# Recognizing a helical face of a Roadblock/LAMTOR2 domain

How does a small protein grip a surface that offers little to hold? This site on a Roadblock/LAMTOR2 domain-containing protein from Actinomycetota is largely helical, with alanines, glycines and a serine lying among larger hydrophobic and charged residues. A partner must fit the low ground while accommodating the side chains around it.

Target sequence: MTMSGVSTEAQNFNWLVSRFAQGTAGAIAAIAVSADGLLIAMSQDLARHNADRLAAIASAMLGLANGVADAHPLGQPDKIIIELERGYLLVCTISIGCSLGVLASKQASLGTIAYEMAMFANRASSVLTPALIEELKNSVGQ

Starting design, a 75-residue minibinder: SSVIQRALVRQLERLLRRLRAGKIPLRNAKYQAEAFAAVALQGYMTDEIRDLLKQIIAFLRSEGEDVDSFAEVES

Computed backbone of the complex, before any changes:
């Protein structure tokens, strides 16, 4: 049985993203994004329109990073780190078709954030399927 | 052109194709275009990049999206 028309799997994935943001020292917010730049999950401390904008930004940045990988034999992008005056935006790939975006405070340990992102990506990649991703796109923020 | 400029052209061309084909929501396409424009405005703008952005902006405007965020591109 699902509540609000959202499957148990989708609820669990949204919970995982929220738990990542809450449990990672220095993390302000987190989102998961599909390959087409659409939001599929978000932590509870973001407004939906801000999460949608962040998802598009994360997707755009990864597309540019892939352009670098295509032009130079340095391998695939691992993480994108954007250092801001008062914080960071970090983006990494979860799987083919999904990425994780994290807003972090300037006081965050980037090593800690990167480690927790890798652990999350490993866990998330084992549960995300194309069907679940499509469901998440239609139900995120509900 | 630089690696970033070539990547911008490729990404903008893809975005425009998806937008014209109706394969991406208008709001999401607008946000992606804003991000690409912001990168281009950091010293990577070329005539080709500007033209692609203008085509995306024109399509968004014709579909009713607010495009005020692109004023610097169009100036």
């Amino acid at each position: 049985m699902t509540m609000s028309g959202v499957s148990t799997e989708a609820q669990n994935f949204n919970w995982l993203v929220s738990r990542f943001a809450q449990g990672t020292a220095g993390a302000i917010a987190a989102i998961a994004v599909s390959a087409d730049g659409l939001l599929i999950a978000m932590s509870q401390d973001l407004a939906r329109h801000n999460a949608d904008r962040l998802a598009a930004i994360a997707s755009a940045m990864l597309g540019l990073a892939n352009g670098v990988a295509d032009a130079h034999p340095l391998g695939q992008p691992d993480k994108i780190i954007i250092e801001l005056e008062r914080g960071y935006l970090l983006v990494c790939t979860i799987s083919i078709g999904c990425s994780l975006g994290v807003l972090a405070s300037k006081q965050a340990s980037l090593g800690t954030i990167a480690y927790e992102m890798a652990m999350f990506a490993n866990r998330a990649s084992s549960v995300l399927t194309p069907a679940l991703i499509e469901e998440l796109k239609n139900s995120v923020g509900q | 052109s630089s690696v970033i400029q070539r990547a911008l052209v490729r990404q903008l061309e893809r975005l425009l194709r998806r937008l014209r084909a109706g394969k991406i929501p208008l709001r999401n396409a607008k946000y992606q275009a804003e991000a690409f424009a912001a990168v281009a405005l950091q010293g990577y703008m070329t005539d080709e990049i500007r033209d692609l952005l203008k085509q995306i902006i024109a399509f968004l405007r014709s579909e009713g999206e607010d495009v005020d965020s692109f004023a610097e591109v169009e100036s």

All structures and outcomes here come from computation, and none from measurement. Each round edits the working design, the best binder so far, and is judged against it.

## The start of the binder's first helix

Round 1 combines Val3 to Ala, Ile4 to Met and Leu41 to Phe. Val3 rests on the target's Val68, Ala71 and His72, Ile4 grazes its Val68, and Leu41 has no steady target contact. With these edits, predicted affinity rises, and all three are carried forward.

Ala3 only brushes the target's Ala71 and His72, while Met4 reaches its Leu64 and the binder's Ala7 settles on its Gly67. Phe41 makes no steady contact. Flexible methionine may suit this hydrophobic patch, but no edit can be credited alone.

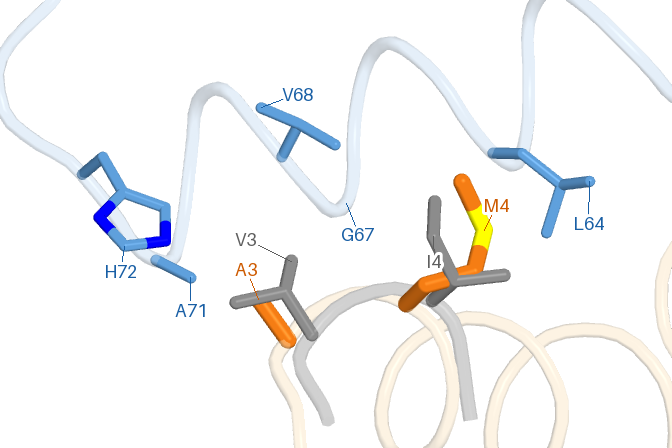
Val3 to Ala and Ile4 to Met near the target's Leu64, Val68, Ala71 and His72, with old side chains gray, new ones orange and target residues blue. These views use one predicted model apiece and draw its polar contacts as dashes; the text counts only contacts that most of the models share.

## The second helix and the surface around the target's Ala56

Round 2 changes Gln32, which lies against the target's Ala56, to Lys. Introduced into the working design, it produces no net change in predicted binding, and Gln32 stays. Lysine keeps that contact, extends to the target's Ala60 and hydrogen-bonds to its Ser59. The cost of partly burying a charge may offset these additions.

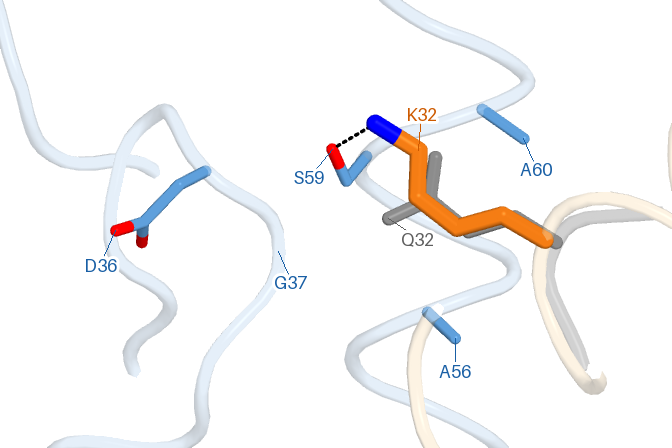
Gln32 to Lys beside the target's Ala56, Ser59 and Ala60.

Round 3 tries Tyr31 to Leu. The tyrosine packs against the target's Asp52, Arg53 and Ala56. Set against the working design, the variant is far inferior in predicted binding, and no reliable bound arrangement emerges. Leucine is hydrophobic but lacks the broad, flat face that probably lets a ring cover alanine and lie along arginine.

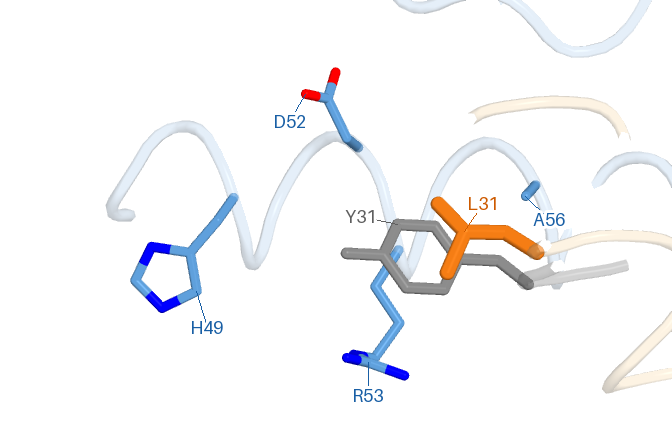
Tyr31 to Leu by the target's Asp52, Arg53 and Ala56.

For round 4, consider Tyr31 to Asn, which removes the same ring from the same target patch. Predicted affinity is greatly lowered, and the binder's placement is uncertain. A small amide can form hydrogen bonds, but apparently cannot replace the ring's packing.

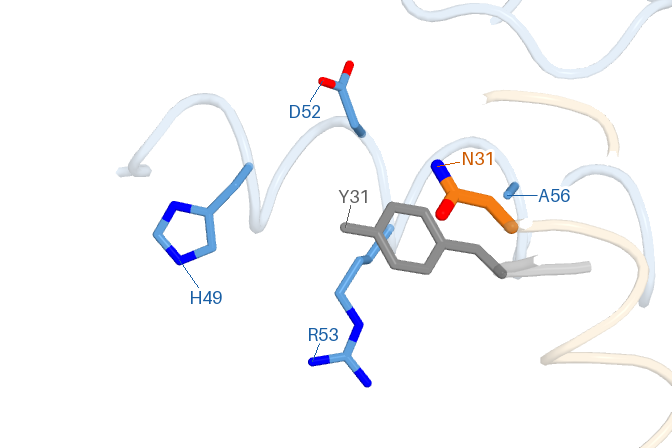
Tyr31 to Asn by the target's Asp52, Arg53 and Ala56.

Round 5 joins Arg10 to Gly, Tyr31 to Asp and Gln32 to Lys. Arg10 skims the target's Gly67, while Tyr31 and Gln32 meet at its Ala56. Following these edits, the modelled complex is much less stable, with no dependable geometry. Lys32 alone was neutral, so suspicion falls on losing the ring, though glycine may also weaken the first helix.

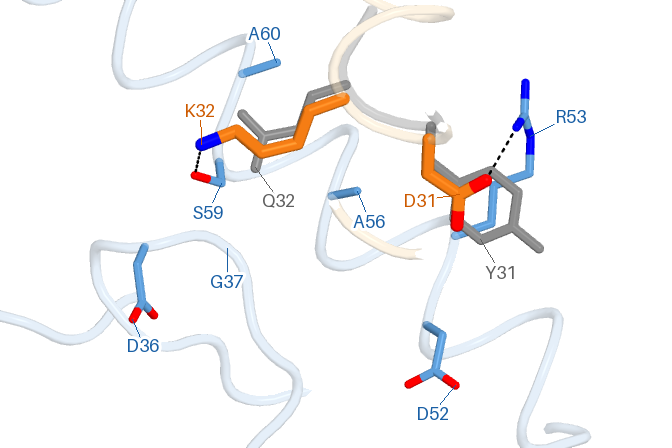
Tyr31 to Asp and Gln32 to Lys near the target's Asp52, Arg53, Ala56 and Ser59.

Round 6 makes Pro25 to Leu, Asn28 to Ile and Tyr31 to Ile. Pro25 and Asn28 lean on the target's loop residue Leu38, Asn28 also hydrogen-bonds to the backbone of its Gly37, and Tyr31 covers its usual patch. Predicted affinity falls steeply.

Leu25 hardly reaches the target's Leu38. Ile28 touches that residue and Ala56 but cannot form the hydrogen bond, and Ile31 retains the target's Arg53 and Ala56 but loses Asp52. The binder's Met4 also leaves the target's Leu64. The missing ring is again a plausible cause, though not an isolated one.

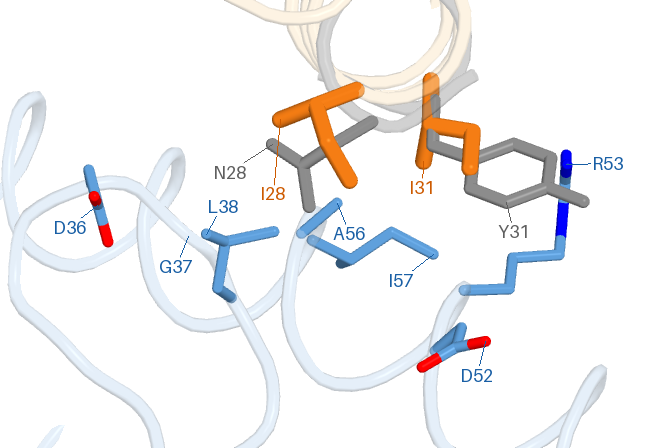
Asn28 to Ile and Tyr31 to Ile near the target's Gly37, Leu38, Arg53 and Ala56.

## Both helices along the target's helical face

Round 7 takes Gln11 to Ile in the first helix, where glutamine lies across the target's Gly63 and Leu64. The edit produces a large loss in predicted binding, leaving no trustworthy model of the complex. Isoleucine branches close to the backbone and may be too bulky there for the close approach that the target's glycine allows.

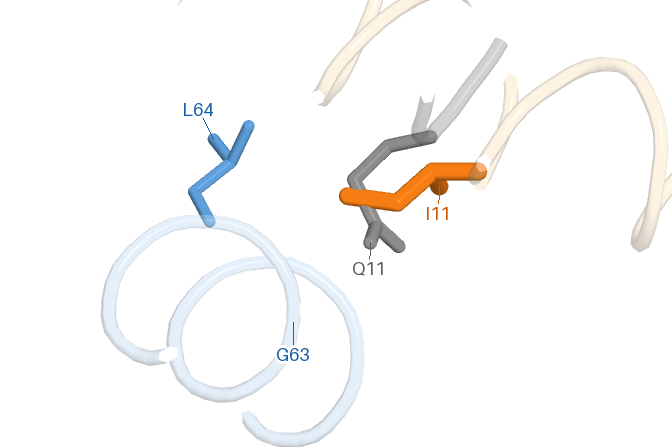
Gln11 to Ile opposite the target's Gly63 and Leu64.

Round 8 tests Tyr31 to Trp, again over the target's Asp52, Arg53 and Ala56. The variant's predicted binding is superior, and it becomes the working design. Tryptophan preserves those contacts and adds the target's His49, so the larger ring probably covers the patch more completely.

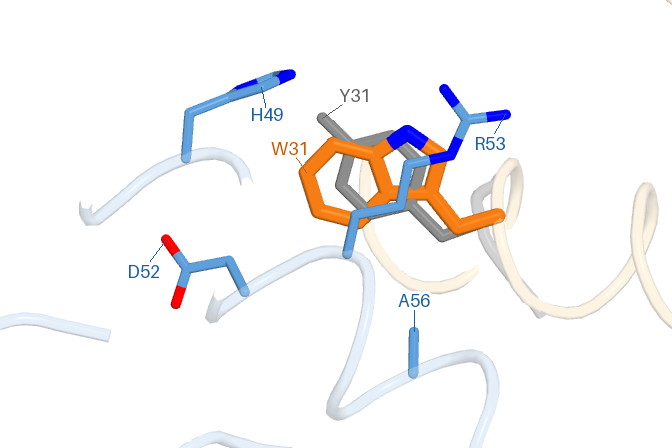
Tyr31 to Trp by the target's His49, Asp52, Arg53 and Ala56.

## The loop edge and the interface core

In round 9, consider Arg14 to Tyr, at a first-helix position that just grazes the target's loop residue Ala35. Predicted affinity is neither raised nor lowered, and Arg14 is retained. Tyrosine finds no steady partner. Elsewhere, the binder's Gln32 gains a hydrogen bond to the backbone of the target's Ala56, while its Arg18 loses packing on the target's Asp36. Position 14 seems peripheral.

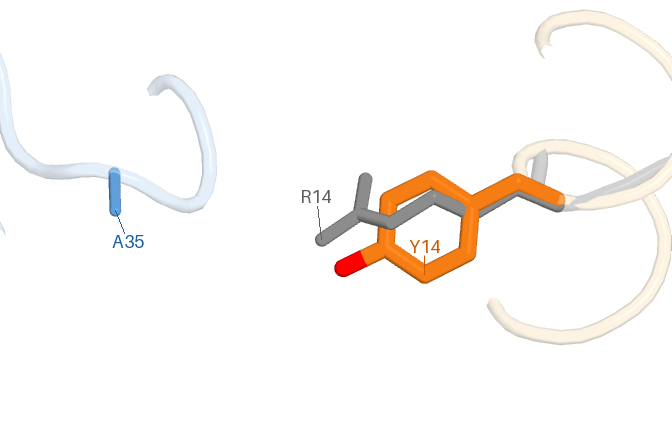
Arg14 to Tyr near the target's Ala35.

Round 10 makes Trp31 to Ser, replacing the ring that spans the target's His49, Asp52, Arg53 and Ala56. The modelled complex is far less stable, and the binder cannot be placed with confidence. Serine presumably leaves most of that surface uncovered.

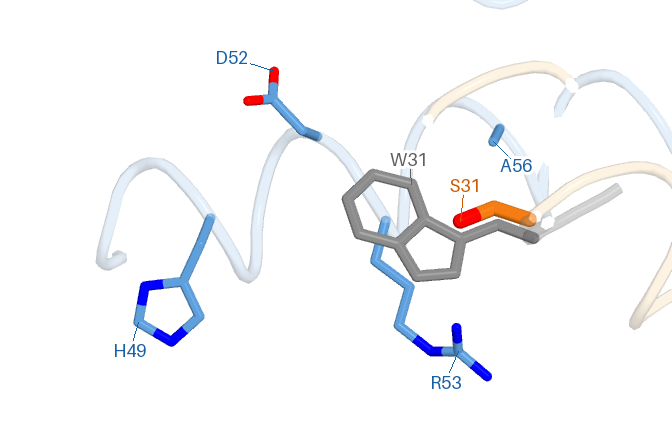
Trp31 to Ser by the target's His49, Asp52, Arg53 and Ala56.

In round 11 the binder is modified through Gln11 to Glu, over the target's Gly63 and Leu64. Predicted affinity holds steady, and Gln11 remains. Glutamate keeps both contacts, although the binder's Val39 loses touch with the target's Met61. Glutamate shares glutamine's shape and isoleucine does not, suggesting that a slender stem matters more here than charge.

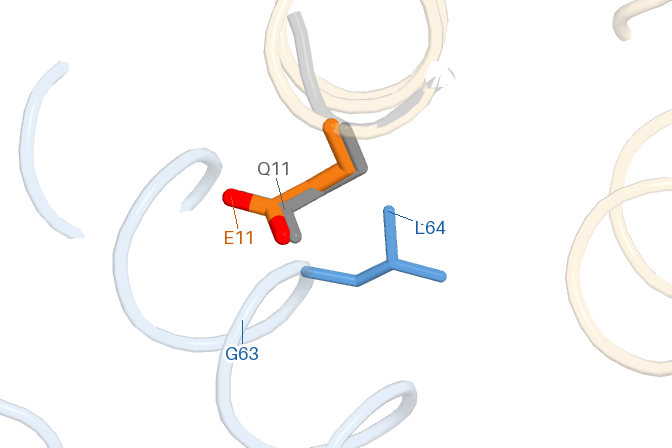
Gln11 to Glu opposite the target's Gly63 and Leu64.

## Positions outside and around the core

Round 12 introduces Val67 to Thr, at a binder loop position with no lasting target contact. It produces no net change in predicted binding and is not kept. Threonine is similar in shape and likewise has no steady partner on the target.

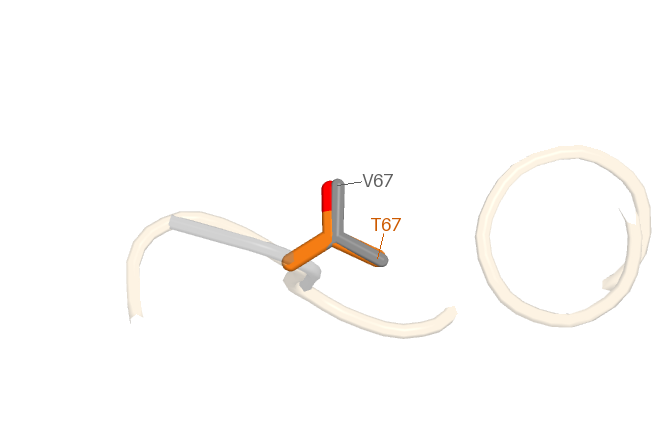
Val67 to Thr, with no target residue close enough to draw.

Round 13 combines Arg27 to Met, Trp31 to Tyr and Val39 to Ala. Arg27 hydrogen-bonds to the target's His49, Trp31 covers that histidine and the adjoining patch, and Val39 packs against the target's Met61 and Leu64. The variant is far inferior in predicted binding.

Neither Met27 nor Tyr31 holds His49, and Ala39 scarcely meets Leu64. The binder's Met4 and Gln11 also lose packing, and new polar contacts, including a salt bridge from its Arg10 to the target's Asp70, do not compensate. Round 8 suggests that reverting to tyrosine explains some of the loss, but the shares are unresolved.

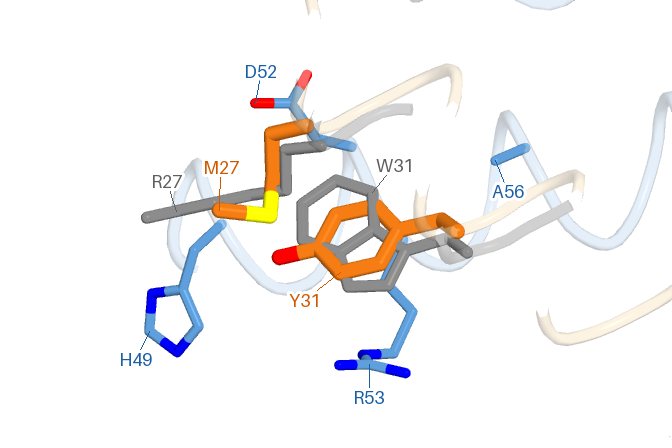
Trp31 to Tyr and Arg27 to Met near the target's His49, Asp52, Arg53 and Ala56.

For round 14, consider Asn28 to Thr. In the current working design, the asparagine simply rests on the target's Leu38. Predicted affinity is raised, and Thr28 is carried forward. Threonine keeps that contact, and the binder's Gln32 gains a hydrogen bond to the target's Ser59. Threonine's methyl group may suit leucine better than an amide does, while subtly reseating the helix.

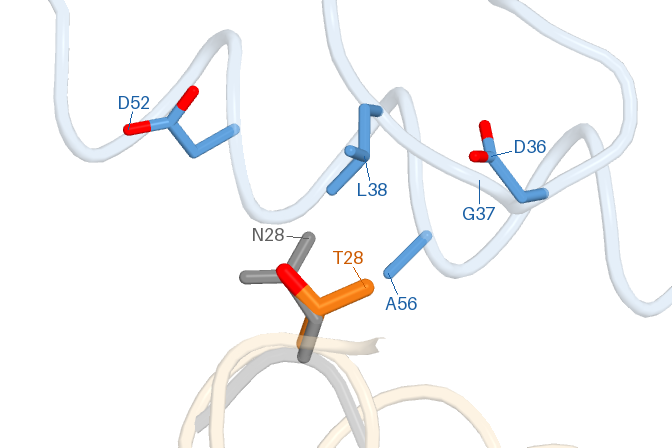
Asn28 to Thr near the target's Gly37, Leu38 and Ala56.

## Facing the target's small side chains

Round 15 makes Ala7 to Lys, where alanine sits against the target's Gly67. The modelled complex is much less stable and has no well-defined binding mode. Alanine against glycine lets helices approach closely, and lysine probably has no room.

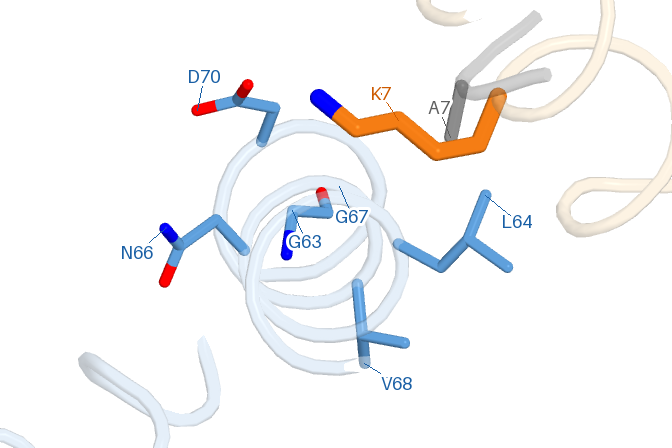
Ala7 to Lys near the target's Gly63, Leu64, Gly67 and Asp70.

Round 16 revisits Gln32 to Lys, with glutamine now touching the target's Ala56 and Ala60 and hydrogen-bonding to its Ser59. Predicted affinity holds steady, and Gln32 stays. Lysine reproduces these contacts, suggesting that either long side chain can serve.

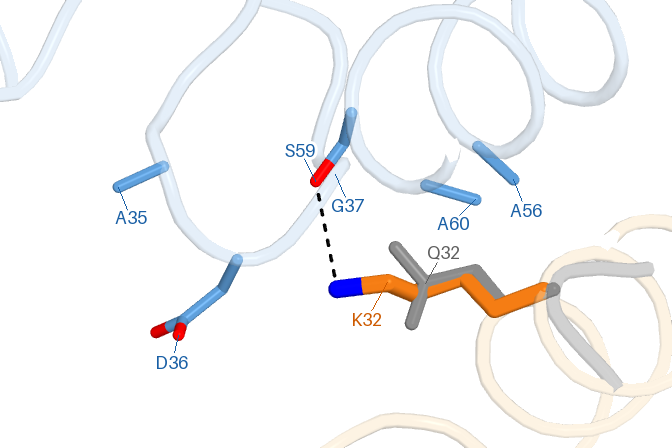
Gln32 to Lys in the Thr28 design, beside the target's Ala56, Ser59 and Ala60.

## What the target asks of a binder

The best design is that of round 14, carrying Val3 to Ala, Ile4 to Met, Asn28 to Thr, Tyr31 to Trp and Leu41 to Phe. Its interface is confidently modelled, and its predicted binding far exceeds that of the starting design.

Final sequence: SSAMQRALVRQLERLLRRLRAGKIPLRTAKWQAEAFAAVAFQGYMTDEIRDLLKQIIAFLRSEGEDVDSFAEVES

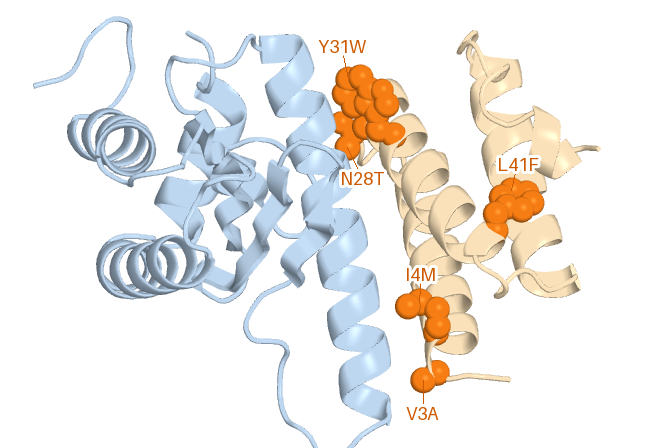
The whole final complex, with the target pale blue, the binder pale orange and side chains that differ from the start as orange spheres.

The predictions favor a large aromatic at binder position 31, preferably tryptophan, over the target's His49, Asp52, Arg53 and Ala56. They favor small alanine at 7 against the target's Gly67, slender glutamine or glutamate at 11 across its Gly63 and Leu64, threonine at 28 on its Leu38, and glutamine or lysine at 32 reaching its Ser59.

In the final model, the binder's Met4, Leu8, Phe36 and Val39 surround the target's Leu64, and Pro25 rests on its Leu38. At the rim, the binder's Arg18 and Glu34 form salt bridges with the target's Asp36 and Arg53, and Arg27 hydrogen-bonds to its His49. None of these binder residues was varied alone, so their individual worth is unknown.

Binder positions 14 and 67 tolerate the edits tried. What the predictions disfavor most is a nonaromatic residue at 31, a long side chain such as lysine at 7, and one branched near the backbone, such as isoleucine, at 11.